The binder covers a largely hydrophobic surface of 3-dehydroquinate dehydratase, where a helix lies beside an exposed strand edge.

Target sequence: MTVLVLNGPNLNLLGTREPEHYGSHTLADIDARLLALGKELGVAVESFQSNAEHELVGRVQQAPAAGVKFIIINPAAFTHTSVALRDALAAVQIPFIEVHLSNVIAGLGPIGYELAMRAAAVRLKASI

Starting design: MTAREFADIIVELAKSDPRLKDVEAYDEEEEDEDDDDDDYITLEFNKKDGRGKVPLFRLRIVV

This is the structural model for those sequences.
Amino acid sequence: MTVLVLNGPNLNLLGTREPEHYGSHTLADIDARLLALGKELGVAVESFQSNAEHELVGRVQQAPAAGVKFIIINPAAFTHTSVALRDALAAVQIPFIEVHLSNVIAGLGPIGYELAMRAAAVRLKASI
Amino acid sequence: MTAREFADIIVELAKSDPRLKDVEAYDEEEEDEDDDDDDYITLEFNKKDGRGKVPLFRLRIVV
Repeated sequence: MTVLVLNGPNLNLLGTREPEHYGSHTLADIDARLLALGKELGVAVESFQSNAEHELVGRVQQAPAAGVKFIIINPAAFTHTSVALRDALAAVQIPFIEVHLSNVIAGLGPIGYELAMRAAAVRLKASI
Repeated sequence: MTAREFADIIVELAKSDPRLKDVEAYDEEEEDEDDDDDDYITLEFNKKDGRGKVPLFRLRIVV
């Protein structure tokens, strides 16, 4: 069982600006944390980040064939601007959690991903 | 499992996390004119002392 973690545009810059005020967690740190958490919880985790809408859409379309059973997605700027991404998520009918970090990421922002991962694991284990 | 049932699980997981001891979750249903997505819940997480401030993060649950 695989949880797919998708991150939209500019999230590759996470944690590199003003870490003293907004936290220092990079996307690589978050991905590593989620992978470790997946191992602890007995779920496979795959991560993908892109600034290109069509790459995110394509990855979502491939998710069913890849055995993905749950999606965690931070669409970033595409949240309100990408009908294509919204339609792809609806079409594959895989349950998902959208994670939205505020413009002020105060020390706890990355914890939303962890919470979503723990919830995904609970849901997947309840299905088995 | 409905979006409401799943959101309740998420809230309980958050309550058990000591890093979130001063954080509250507000659940809200956003209006969705598409009637085939009834199981859609948004949880906003904010500090208790931070009334009126931008939330720390949000989770939108779609099942």

The first helix of this 63-residue minibinder rests against the target helix, from Leu115 to Arg123. Its third strand pairs with the target backbone from Phe96 to Ser102. All changes are made in the binder, and residues numbered above 63 always belong to the target. The structures and binding changes described here are computational predictions, not observations.

## Mutant 1

With L20M, P55T and F57L, predicted affinity declines from that of the template, the best design so far. Positions 20 and 55 keep their contacts, but where Phe57 touches target Ile111, Gly112 and Leu115, leucine reaches only Gly112. Binder Phe45 and Leu59 also lose Leu115, so thinner hydrophobic packing is a likely cause.

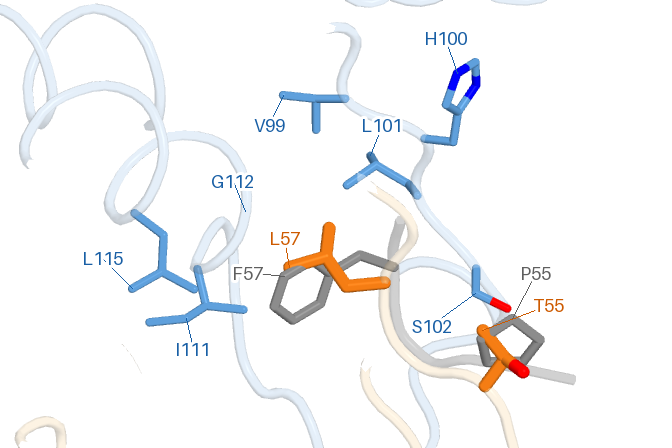
F57L and P55T near target Ser102, Ile111, Gly112 and Leu115, with old side chains gray, new ones orange and target residues blue. The close-ups each come from a single predicted structure, whose polar contacts are dashed; a bond that most other predictions lack is treated as absent in the text.

## Mutant 2

The F57M, R60N and V62M binder is predicted to bind more weakly than the template. The strand pairing survives, but Met57 falls short of target Leu115, and Asn60 replaces a salt bridge to Glu98 with hydrogen bonds to Glu98 and His100. Either loss could matter.

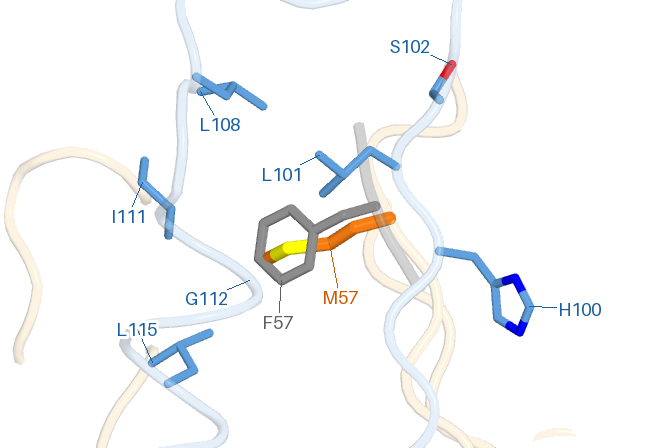
F57M beside target Ile111, Gly112 and Leu115.

## Mutant 3

All told, the L56V and V63L variant binds more strongly in the model and becomes the template. Val56 keeps the backbone bond to target Ser102 and adds packing against Leu108, while the terminal Leu63 retains Arg123 but loses Pro95. Valine's preference for strands and its new contact may explain the gain, though neither change is tested alone.

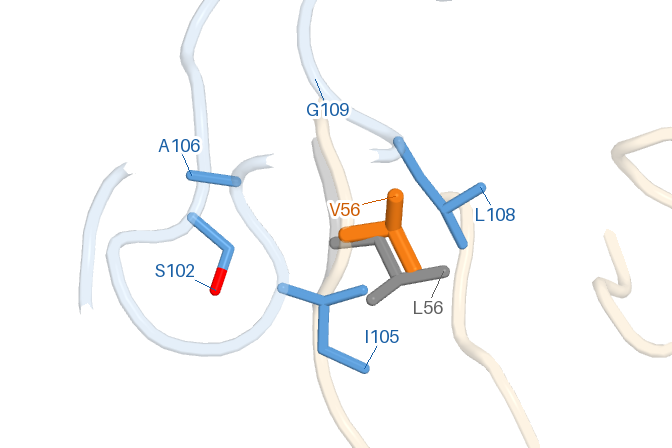
L56V near target Ser102 and Leu108.

## Mutant 4

Here R19Q, V54W and R58L lower predicted binding. Gln19, in a binder loop, still touches target Ile111 but cannot form arginine's salt bridge to Glu114. New packing by Trp54 on Val104 and Leu58 on His100 apparently fails to compensate.

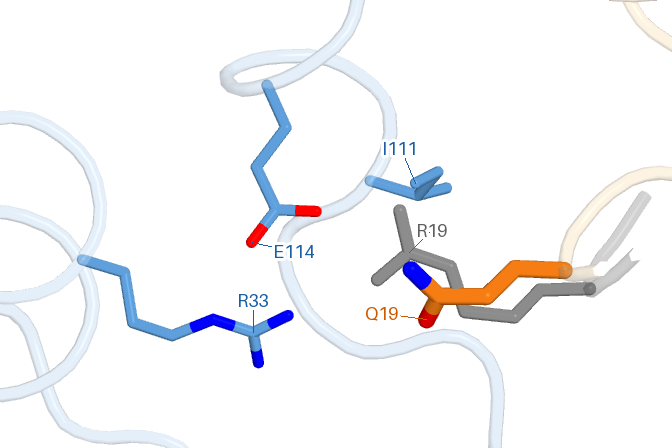
R19Q with target Arg33, Ile111 and Glu114.

## Mutant 5

With D17W, L20W and L59T, predicted affinity falls far below the template's. Thr59 bonds to the backbone of target Glu98 but gives up leucine's packing on Ile97, Val99 and Gly112, a patch probably ill suited to a small polar residue. Although Trp17 gains contacts, Trp20 leaves the target and binder Arg19 loses its salt bridge.

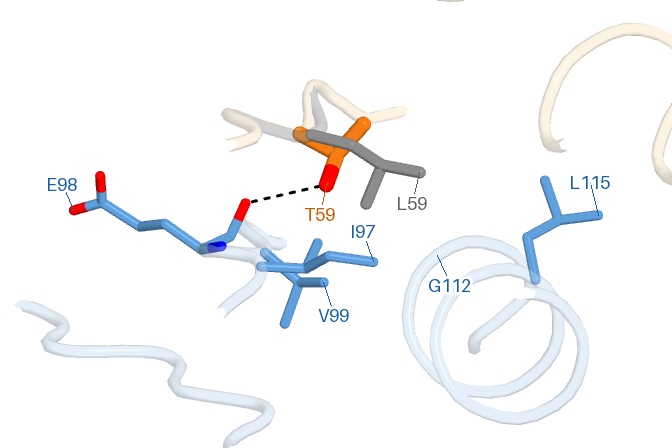
L59T among target Ile97, Glu98, Val99 and Gly112.

## Mutant 6

The F6M and R58E binder is expected to bind about as strongly as the template. In the binder helix, Met6 takes over phenylalanine's contacts with target Phe70, Ile97, Ala119 and Arg123, while Glu58 preserves the backbone bond to His100. Nearby packing shows both gains and losses, and the template stays unchanged.

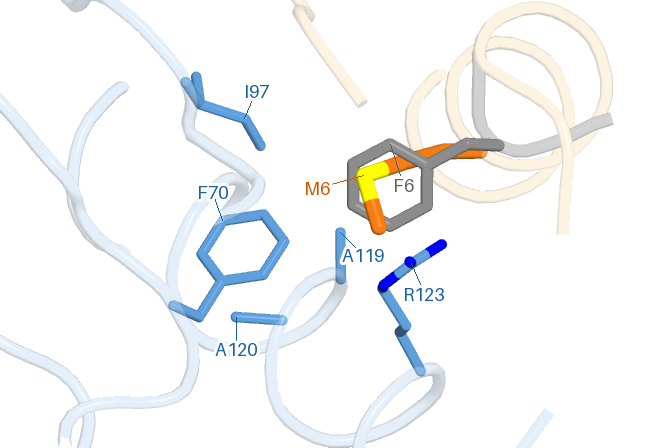
F6M among target Phe70, Ile97, Ala119 and Arg123.

## Mutant 7

Overall, the F6M, D37E and K53E variant is predicted to bind more strongly, and all three changes are carried forward. Met6 packs as in mutant 6, and positions 37 and 53 make no lasting target contact before or after. The contacts do not explain why the two mutants fare differently.

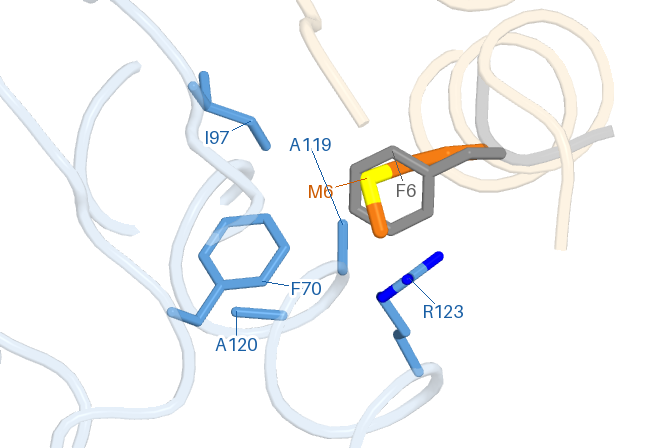
F6M facing target Phe70, Ile97, Ala119 and Arg123.

## Mutant 8

Here M1E and F45W reduce modelled binding. Glu1 gains a salt bridge to target Arg123 but loses methionine's backbone hydrogen bond to that residue and its packing on Val122. Trp45, in the second strand, still meets Leu115, while binder Phe57 loses Leu101. The new charge pair seems not to repay these losses.

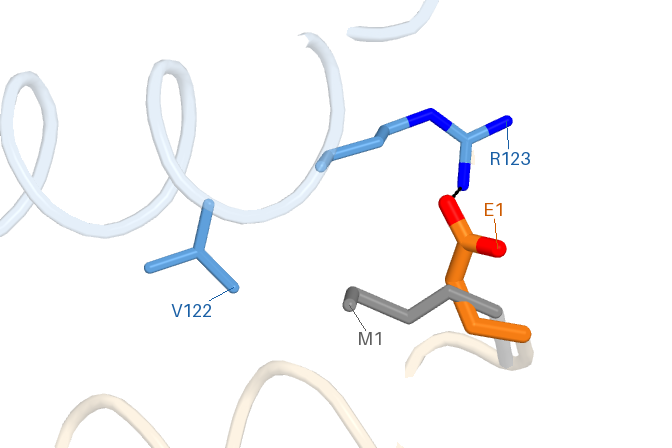
M1E beside target Val122 and Arg123.

## Mutant 9

S16E and R58E bring a decline in predicted affinity from the template. Position 16 stays off the target, and Glu58 keeps both the backbone bond and the packing at target His100. No lost contact accounts for the decline, though added negative charge might.

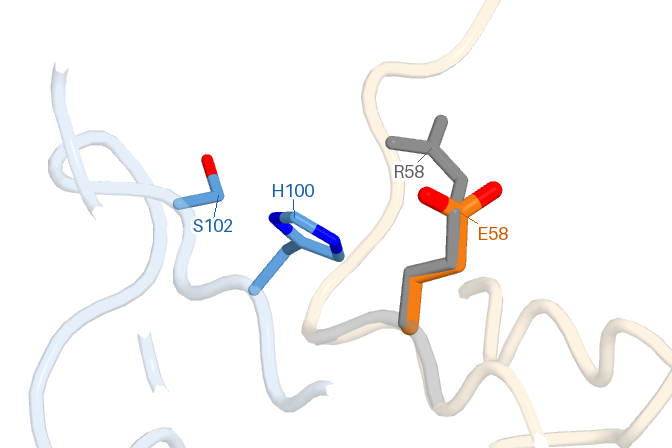
R58E near target His100 and Ser102.

## Mutant 10

The I9L, D39P and R58E binder is predicted to bind far more weakly than the template. Leu9 gains packing on target Ala119 and Val122, but Glu58 stops packing against His100, and binder Arg19, Phe45 and Val56 lose Ile111, Leu115 and Leu108, respectively. Pro39 makes no steady target contact, yet its rigid backbone may distort its loop and shift the interface.

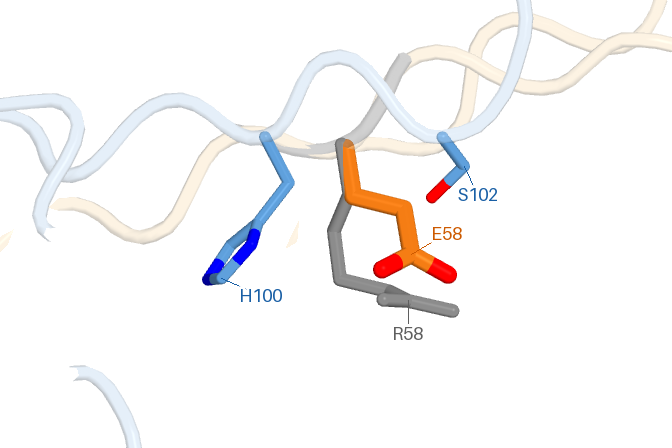
R58E alongside target His100 and Ser102.

## Mutant 11

All told, the I9L, D34N and R58E variant binds about as well as the template in the model. Leu9 again reaches target Ala119 and Val122, Glu58 retains His100, and Asn34 remains off the interface. Sharing two changes with mutant 10, this variant points to D39P as the likely source of that large drop.

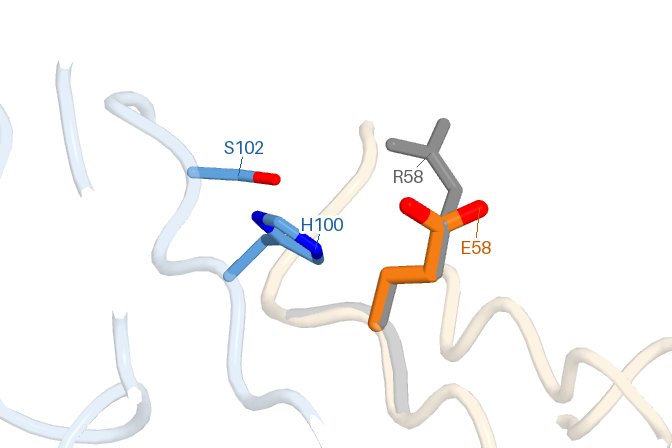
R58E with target His100 and Ser102.

## Mutant 12

Here R51S and R58E lower predicted binding. Loop position 51 has no stable target contact in either form, and Glu58 still holds target His100, so the contacts offer no explanation. As in mutant 9, the binder becomes more negative.

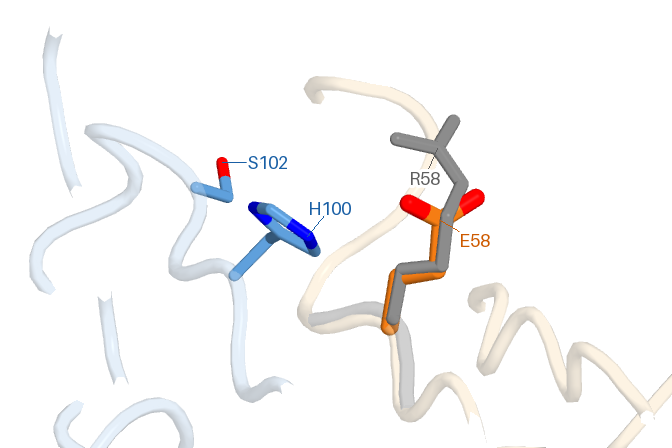
R58E next to target His100 and Ser102.

## Mutant 13

With I9L and T42I, predicted affinity shows no real departure from the template. Ile9 only grazes target Val122, whereas leucine rests on both Val122 and Ala119, and position 42 stays off the interface. Extra packing here appears to add little.

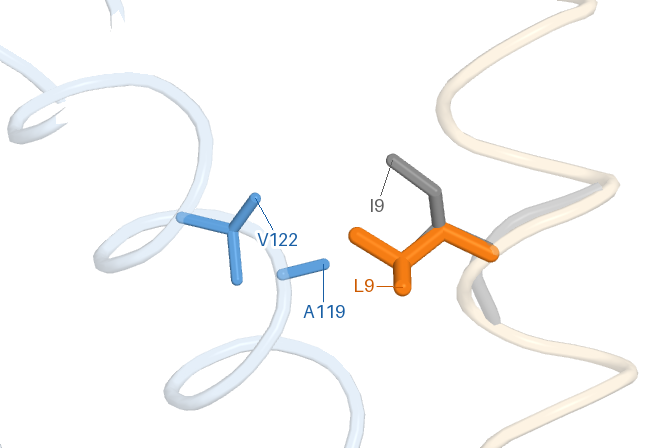
I9L beside target Ala119 and Val122.

## Mutant 14

The L13V, F45L and L59F binder is expected to bind much more weakly than the template. Val13 trades target Arg118 for Leu115, which the smaller Leu45 now scarcely reaches. Phe59 keeps leucine's contacts and adds Leu115, while binder Met6 loses Ile97. Resizing three side chains around Leu115 may spoil their fit, but no single change can be blamed.

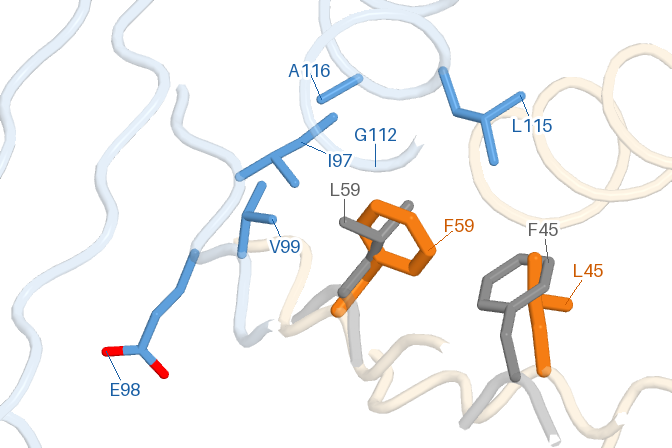
L59F and F45L near target Ile97, Val99, Gly112 and Leu115.

## Mutant 15

On balance, the M6L, E29D and T42D variant has about the same computed affinity as the template. Leu6 keeps target Ala119 and gains Val122 but loses Phe70, Ile97 and Arg123. The other two positions lie off the interface, and binder Arg60 loses its salt bridge to Glu98. The contacts do not show why these losses are tolerated.

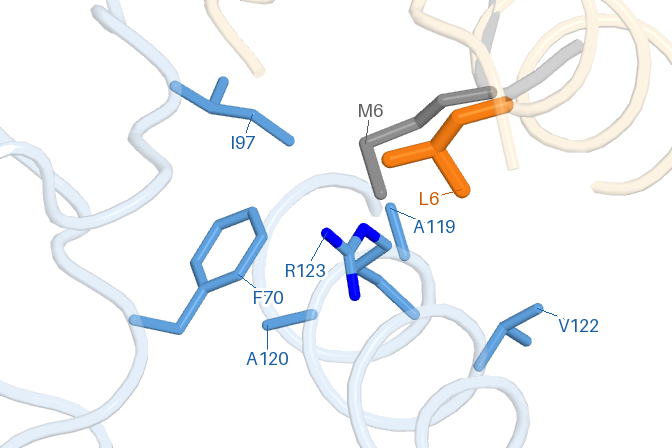
M6L with target Phe70, Ile97, Ala119, Val122 and Arg123.

## Mutant 16

Here V11K and D39P sharply lower predicted binding. Neither position steadily touches the target, yet binder Arg19, Phe45 and Val56 lose the same packing as in mutant 10. The repeat again implicates proline, although lysine in the helix may contribute.

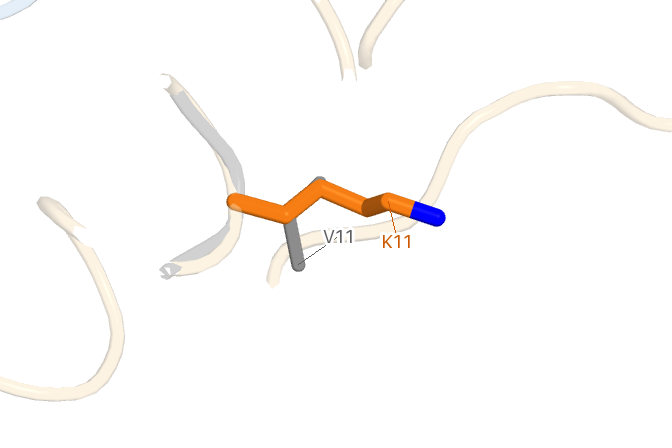
V11K, with no target residue near enough to be drawn.

## Mutant 17

With I9W and R19I, predicted affinity declines from the template. Trp9 spreads over target Arg118, Ala119 and Val122, while Ile19 keeps Ile111 but forfeits the salt bridge to Glu114. As in mutant 4, added packing seems not to replace that charge pair.

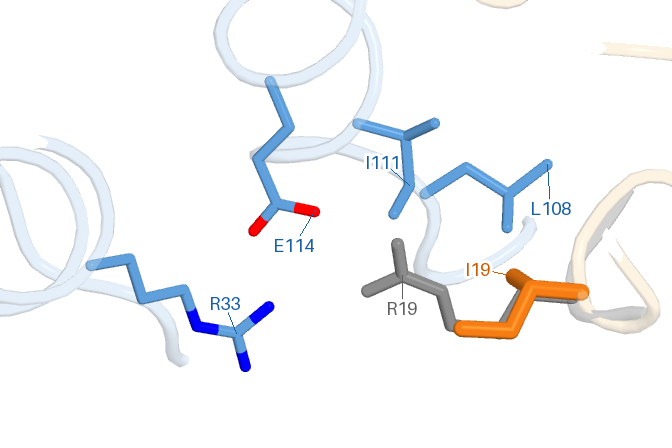
R19I near target Arg33, Ile111 and Glu114.

## What the target wants

The best design by predicted binding is mutant 7, which carries F6M, D37E, K53E, L56V and V63L.

Final sequence: MTAREMADIIVELAKSDPRLKDVEAYDEEEEDEDDDEDDYITLEFNKKDGRGEVPVFRLRIVL

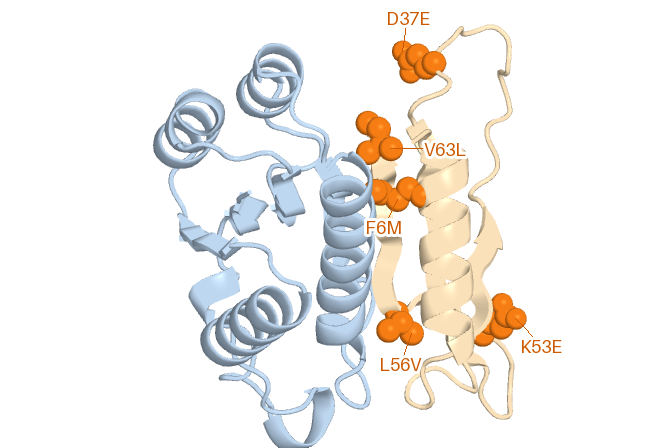
The final complex, with the target pale blue, the binder pale orange and side chains that differ from the start as orange spheres.

The predictions favor a binder strand whose backbone pairs with the target's exposed edge through positions 56, 58, 60 and 62. Its hydrophobic side chains cover the adjoining surface: Val56 on target Leu108, aromatic Phe57 across Leu101, Ile111, Gly112 and Leu115, and medium-sized Leu59 on Ile97 and Val99. Around this strand, they favor Phe45 on Leu115, Met1 on Val122 and Arg123, and a positive Arg19 opposite Glu114. Helix positions 6 and 9 accept more than one hydrophobic side chain.

Because every mutant combines changes, these assignments remain inferences. The predictions argue most strongly against proline at position 39, and also against shrinking Phe57, replacing Leu59 with a polar or bulkier residue, or neutralizing Arg19. Glutamate at position 58 is sometimes tolerated but never accompanies a predicted gain.